The target here is an ELMO domain-containing protein from Mesangiospermae, the group holding most flowering plants; the sequence may be only one domain of it. The starting design is an antibody Fv, a heavy and a light variable domain.

Target: MFLCIITESFQRLLNKQDGHRAEWEYPFAVAGINISFMLTQMLDLKAGYPSSLSGICFLQLLEDDEMAFDNLFCVAFQMMDAQWLAKRATYMEFNDVLKSTRMELELELALEGISSVKDLPAYNLLR

Starting design: VH: EVQLQESGPSLVKPSQTLSLTCSVTGDSITNRSSNWIRKFPGNKLEYMGYILTETLIYYSPSLKSRISITRDTSKNQHYLQLNSVTSEDTATYYCASGGRLNPMLLDYWGQGTTLTVSS VL: DIVMTQSHKFMSTSVGHRVSITCKASQDVGLFVAWYQQKPGQSPKLLIYWASRRFTGVPDRFTGSGSGTDFTLTISNVQSEDLADYFCQQNRYLPATFGGGTKLEIK

In silico complex, binder last:
Amino acid sequence: MFLCIITESFQRLLNKQDGHRAEWEYPFAVAGINISFMLTQMLDLKAGYPSSLSGICFLQLLEDDEMAFDNLFCVAFQMMDAQWLAKRATYMEFNDVLKSTRMELELELALEGISSVKDLPAYNLLR
Amino acid sequence: EVQLQESGPSLVKPSQTLSLTCSVTGDSITNRSSNWIRKFPGNKLEYMGYILTETLIYYSPSLKSRISITRDTSKNQHYLQLNSVTSEDTATYYCASGGRLNPMLLDYWGQGTTLTVSS
Amino acid sequence: DIVMTQSHKFMSTSVGHRVSITCKASQDVGLFVAWYQQKPGQSPKLLIYWASRRFTGVPDRFTGSGSGTDFTLTISNVQSEDLADYFCQQNRYLPATFGGGTKLEIK
Repeated sequence: MFLCIITESFQRLLNKQDGHRAEWEYPFAVAGINISFMLTQMLDLKAGYPSSLSGICFLQLLEDDEMAFDNLFCVAFQMMDAQWLAKRATYMEFNDVLKSTRMELELELALEGISSVKDLPAYNLLR
Repeated sequence: EVQLQESGPSLVKPSQTLSLTCSVTGDSITNRSSNWIRKFPGNKLEYMGYILTETLIYYSPSLKSRISITRDTSKNQHYLQLNSVTSEDTATYYCASGGRLNPMLLDYWGQGTTLTVSS
Repeated sequence: DIVMTQSHKFMSTSVGHRVSITCKASQDVGLFVAWYQQKPGQSPKLLIYWASRRFTGVPDRFTGSGSGTDFTLTISNVQSEDLADYFCQQNRYLPATFGGGTKLEIK
């Protein structure tokens, strides 16, 4: 359900963009693969115990929500879309937007009072 | 306001186990991270580890074989054990508190307790 | 482990002056740097987090800046009570690591 909602919102934003800018429309599957890879690296899920702050935060969220990764993926996708639009990014800026998305997500995960993915400020992008 | 106070011995013999208690007031330790840090002679700070829950505990690699951090939420206390101490463990020991999702950002510290390891 | 380097162990200034204390990380720690103040005979106190955010109750003469590997704590209009050791800390990765400290002396 969340993935369908986020996908629809993302597609609507891309489809509403004016074509007069030199914008690069992003294949949904390519964006999804890159966000999934970014999250795997950020959370350091390959190790028995993560060595990153974001990984520690995620383990706490996962204890109370088996869908924590899926929800976080959806939030990250919407964050990337929002930053893409705000920067009026082109294909040359893809990695820059991905890095900026990672940093903003790491900062939100470290906020006081976060007890679920729904508490992240960027979660409001899904509505 | 969160307040922390360390208690325990000031002198321990080599090879013995150091045991310290941190008593916390002003918030429940279940809402916070519980951390131990030490300051060596010469002014160097070393992060030792934290407990967030009984299943989310971290120990610095240099101490991992000797350190144990536990807590008692009913007493609002957490504890440090350091086994097999040597003179190199002589330091001022601090307990400190952080947020659950930023556990190593240490917004409240205890007064510190100086431990000397000597025969 | 990430090494945090404070190149100046001692700095001296006068009341009313401005001083900047630097800290360099051995690798990219983003914005996850904190600054602590430890006055003589006291425990450390948090001043700055996320490189530039002041903790509650910290005077606005304390400012932090930097990202990635290079970080600066600036104290404007230095006061006599600012006599202390200042430590940077990265907390993006485990274990959190501290700089060696900079002792600020007030003439």

Residues are numbered sequentially along each chain. In the starting design, the heavy chain covers one side of the site. Its CDR-H2 places Y50, L56 and Y58 over the target's Y49, I56 and L59, while CDR-H3 runs along C57, Q60 and I114. The light chain covers the other side, with L31, F32 and W50 against the greasy face around the target's L107, and R92 in a salt bridge with the target's E106. Everything below, structures and binding effects alike, is calculated; none of it has been measured.

The first design carries the heavy-chain replacement L56I in CDR-H2. L56 packs against the target's L59. The predicted effect is strongly negative, so the starting design remains the best design so far. The model finds no pose for I56 that can be trusted, so the contacts cannot explain the drop. Isoleucine is about as greasy as leucine but branches closer to the backbone, so side-chain shape may matter here.

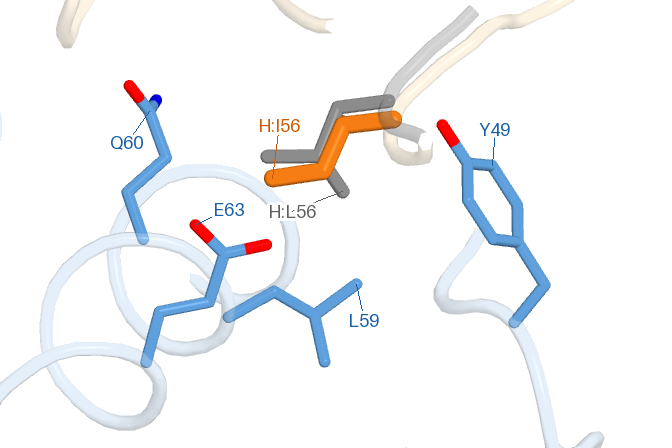
Heavy-chain L56I, with the old side chain in gray, the new one in orange and the target's Y49, L59, Q60 and E63 in blue. Dashes in these pictures mark polar contacts in a single prediction; a bond that most other predictions lack is treated as absent in the text.

Next comes heavy-chain T55R, one position earlier in the same loop. T55 only grazes the target's E63. By the score, this design is level with the best design so far and is not carried forward. R55 does form a salt bridge with E63, as opposite charges should, while heavy-chain L101 loses its packing on Q60. The new charge pair may be worth little if both partners were already comfortable in water.

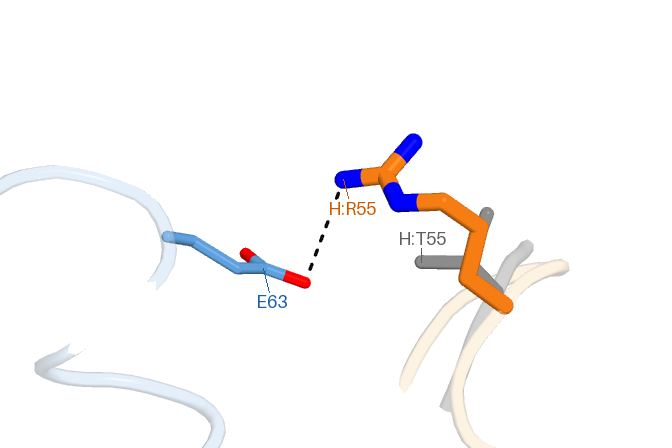
Heavy-chain T55R beside the target's E63.

Heavy-chain L101I moves to CDR-H3, where L101 packs on the target's C57, Q60 and I114. The design scores above its parent and becomes the best design so far. I101 now packs on A110, and light-chain F32 reaches A110 too, although heavy-chain R100 loses its hydrogen bond to Q60. The listed contacts shift rather than clearly grow, so they do not really explain the gain.

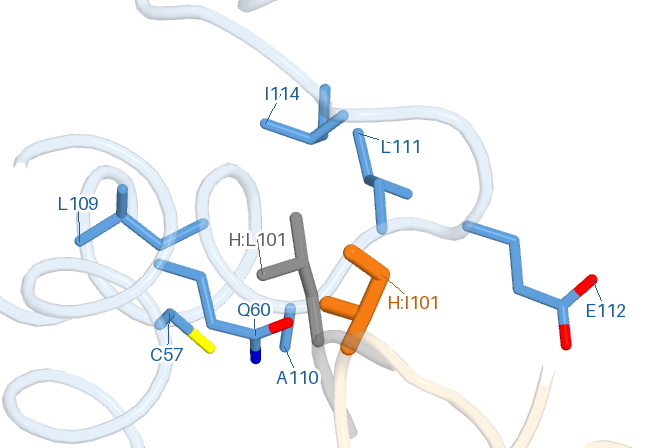
Heavy-chain L101I among the target's C57, Q60, L109, A110, L111, E112 and I114.

The following design replaces the neighboring residue, heavy-chain N102T. N102 packs on the target's L53. The calculation heavily disfavors the change, and the best design so far stands. T102 still packs on L53 and adds A110, while light-chain F32 lets go of A110. That modest exchange does not account for so large a loss; threonine lacks asparagine's amide, which may matter in a way the contacts do not show.

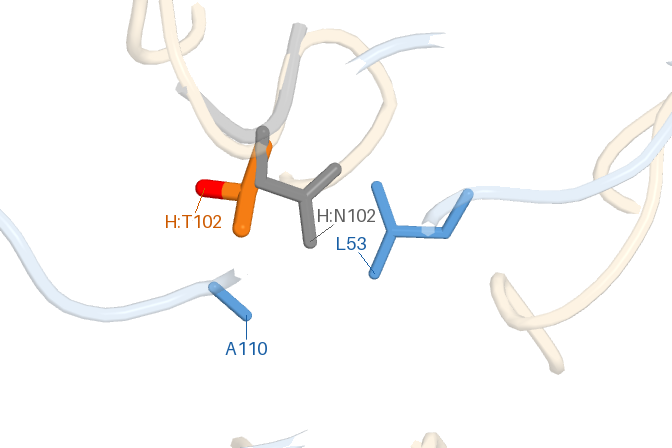
Heavy-chain N102T with the target's L53 and A110.

Two CDR-H3 replacements arrive together in heavy-chain P103V/D107R. In the best design so far, P103 packs on the target's I56, and D107 has no steady contact, though in the starting design it sat close to E112, a residue of the same charge. The pair is predicted to be advantageous and is carried forward. V103 only brushes L53 and I56, and R107 comes just within reach of E112. Around them, the backbones of R100 and I101 gain hydrogen bonds to E112, and I101 packs on L111, while N102 gives up L53. Swapping a negative charge for a positive one near E112 is a plausible cause, but the two replacements are not separated.

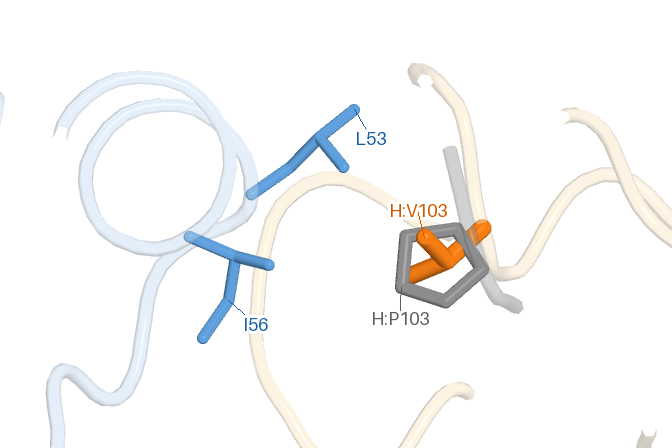
Heavy-chain P103V near the target's L53 and I56.

Heavy-chain S34W is then combined with light-chain N91D. S34, in CDR-H1, has no steady contact with the target, and N91, in CDR-L3, barely meets L53. The pair is tolerated, with no clear change in the score, and is not kept. W34 still finds no steady partner and D91 still only skims L53. Elsewhere, heavy-chain Y50 packs on I56 and R107 forms a salt bridge with E112. Since neither new side chain engages the target closely, a flat result is unsurprising.

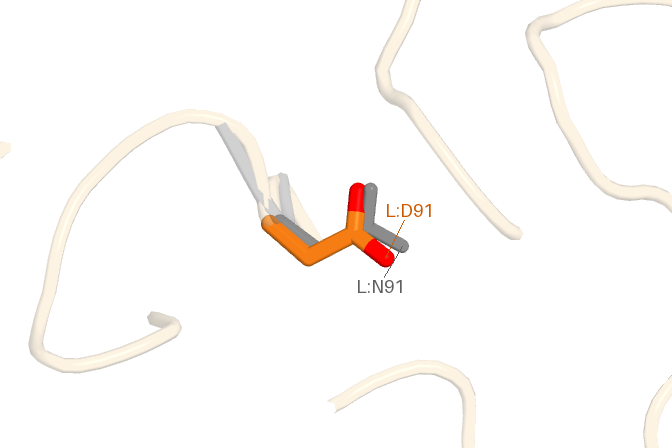
Light-chain N91D, at a spot where no target residue is close enough to be drawn.

In CDR-L1, light-chain G30V replaces a glycine that lightly touches the target's M103. The result is neutral by the score, and the best design so far is unchanged. V30 packs on M103 and L107, and heavy-chain N102 regains L53. Filling this spot with a small greasy side chain suits its neighbors, yet the added contact seems to bring little.

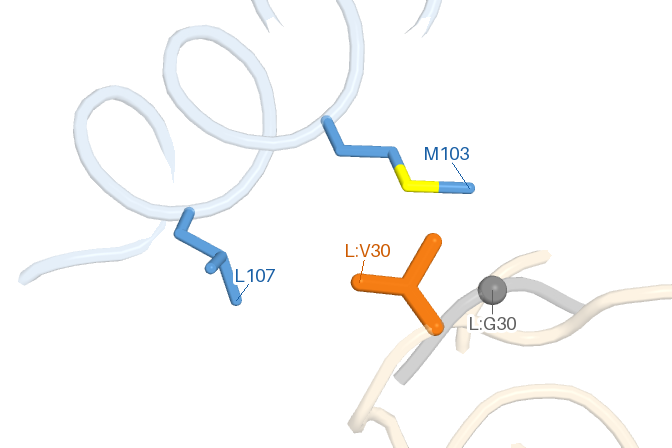
Light-chain G30V with the target's M103 and L107.

Heavy-chain T55R returns, now joined by I101R. In this background T55 has no steady contact, while I101 packs on the target's A110, L111 and E112 and its backbone hydrogen-bonds to E112. This design is superior by the score and becomes the best design so far. R55 makes no steady contact. R101 keeps the backbone bond, adds side-chain hydrogen bonds to the backbone of C57 and L109, and packs on C57, A110, L111, E112 and I114. Arginine's length and charge probably help it here, next to E112. The contacts point to R101, but no design isolates it.

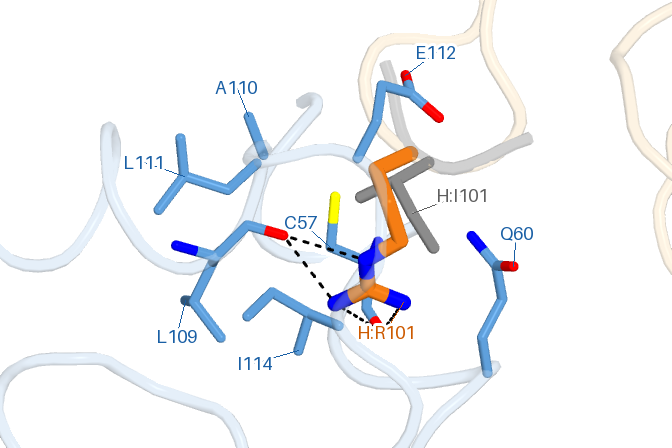
Heavy-chain I101R surrounded by the target's C57, Q60, L109, A110, L111, E112 and I114.

Light-chain D28Y/Y93F changes two CDR loops. D28 barely reaches the target's K99, and Y93 packs on S52. The calculation sees no meaningful difference, so neither is adopted. Y28 packs on K99 and M103, F93 stays on S52, and L94 also reaches S52. Y93 had no hydrogen bond to the target through its hydroxyl, which may be why phenylalanine can stand in for it.

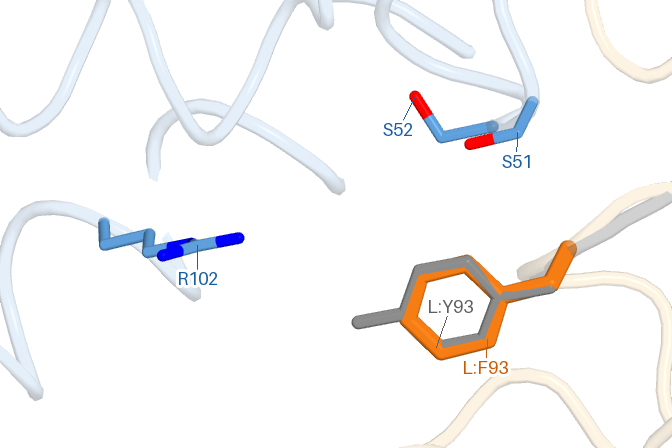
Light-chain Y93F with the target's S51, S52 and R102.

Heavy-chain R100K comes with light-chain G30H. R100 hydrogen-bonds to the target's Q60 and E112 through its backbone, and G30 again only grazes M103. The design scores on a par with the best design so far, which stays in place. K100 keeps both backbone bonds, and H30 packs on M103. Contacts made by the backbone can survive a change of side chain, which fits the flat outcome.

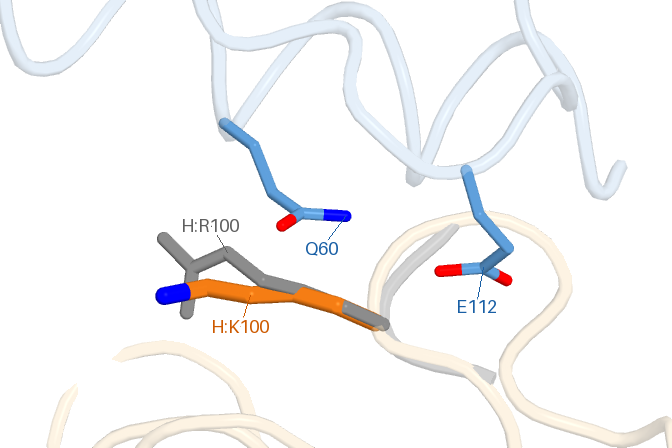
Heavy-chain R100K beside the target's Q60 and E112.

Heavy-chain S34W/R55G takes two positions that have no steady contact with the target. Its predicted effect is neither positive nor negative to any clear degree, and it is set aside. W34 and G55 remain without partners, but the surroundings shift. Y50 trades its hydrogen bond to Y49 for packing on I56, L52 loses Q60 and Y58 loses Y49, while the R100 side chain bonds to the backbone of I114 and R101 bonds to Q60. These gains and losses may roughly cancel.

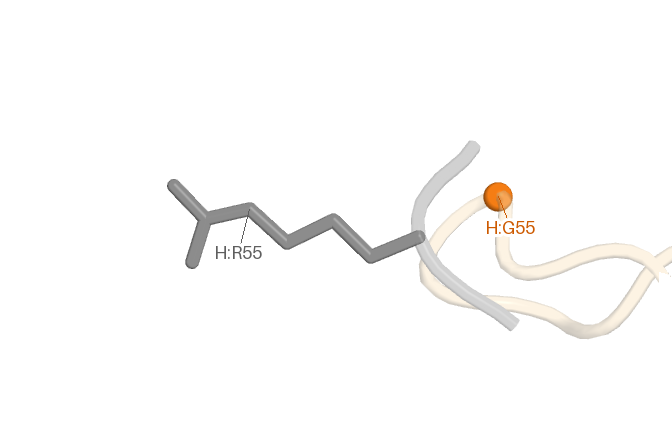
Heavy-chain R55G, with the old binder laid onto the new pose and no target residue close enough to be drawn.

Light-chain F32Y/N91R pairs a central residue with a marginal one. F32 packs on the target's L53, M103, E106 and L107; N91 barely touches L53. The pair is predicted to be severely damaging, and the best design so far holds. Y32 gains a hydrogen bond to E106 but no longer packs on M103 or L107. R91 still only skims L53, light-chain W50 loses L111 and heavy-chain N102 loses L53. A polar hydroxyl may sit poorly on this greasy surface, though the arginine could share the blame.

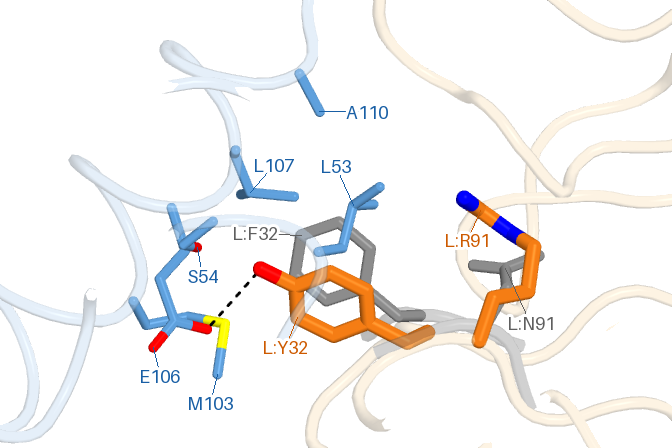
Light-chain F32Y and N91R near the target's L53, S54, M103, E106, L107 and A110.

Heavy-chain L52M returns to CDR-H2, where L52 packs on the target's Q60. The replacement is tolerated, scoring about even, and is not carried forward. M52 has no steady contact, but the R100 side chain now hydrogen-bonds to the backbone of E112 and I114, and R101 to Q60. Those polar gains may offset the lost packing.

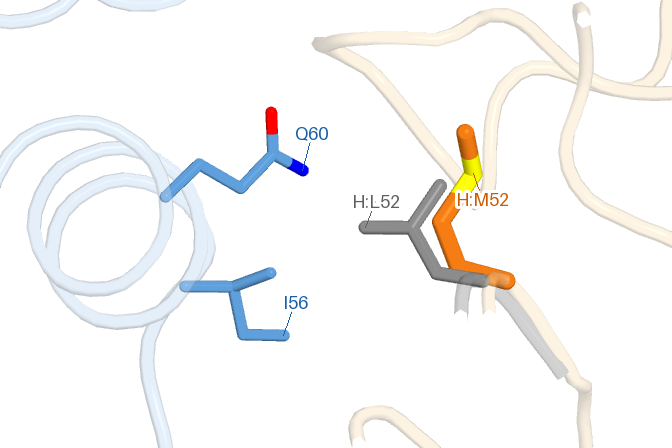
Heavy-chain L52M with the target's I56 and Q60.

Heavy-chain Y58F/R101S touches both CDR-H2 and CDR-H3. Y58 packs on the target's Y49, and R101 has the broad set of contacts described above. The score barely separates this design from the best design so far, which is retained. F58 only brushes Y49. S101 packs on A110 and E112, bonds through its side chain to the backbone of L111, and keeps its backbone bond to E112. Heavy-chain R55 also pairs with E63, and light-chain Y93 bonds to R102. Serine is short but polar, so it may keep enough of the hydrogen bonding to compensate.

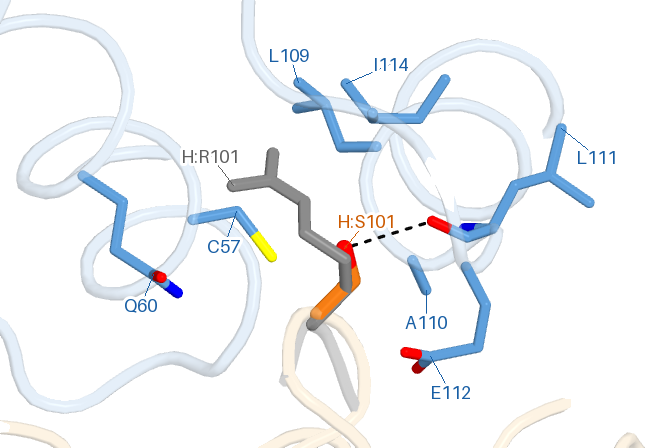
Heavy-chain R101S with the target's C57, Q60, L109, A110, L111, E112 and I114.

The overall best is therefore the design with heavy-chain T55R, L101R, P103V and D107R, predicted to be far superior to the starting design.

Final design: VH: EVQLQESGPSLVKPSQTLSLTCSVTGDSITNRSSNWIRKFPGNKLEYMGYILTERLIYYSPSLKSRISITRDTSKNQHYLQLNSVTSEDTATYYCASGGRRNVMLLRYWGQGTTLTVSS VL: DIVMTQSHKFMSTSVGHRVSITCKASQDVGLFVAWYQQKPGQSPKLLIYWASRRFTGVPDRFTGSGSGTDFTLTISNVQSEDLADYFCQQNRYLPATFGGGTKLEIK

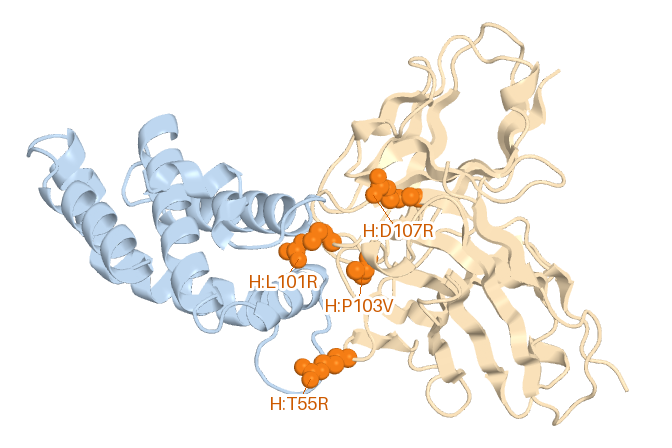
The whole final complex, with the target in pale blue, the binder in pale orange and the side chains that differ from the start as orange spheres.

What the predictions favor for this target is a greasy core with polar contacts at its edge. On the light chain, L31, F32 and W50 cover the target's L107 and its neighbors. Position 32 appears to want a plain aromatic ring, though its only test was shared with N91R. R92 pairs with E106, a sensible match that no design tests. On the heavy chain, L56 against L59 is the clearest case for keeping a residue, since even isoleucine is predicted to be much worse, and N102 is similarly intolerant of threonine.

Heavy-chain position 101 is more adaptable. Isoleucine is predicted to improve on leucine, arginine does well alongside T55R, and serine holds level alongside Y58F. A side chain that can hydrogen-bond to the target's exposed backbone looks useful there, but arginine is not essential. Near E112, the predictions lean toward positive charge and away from negative, with the caveat that D107R was tested only with P103V. Heavy-chain positions 34 and 55 and light-chain position 30 accept varied side chains with little predicted effect, so they offer freedom more than binding strength. The main things to avoid are reshaping L56 or N102, and putting polar groups against the greasy patch around L107.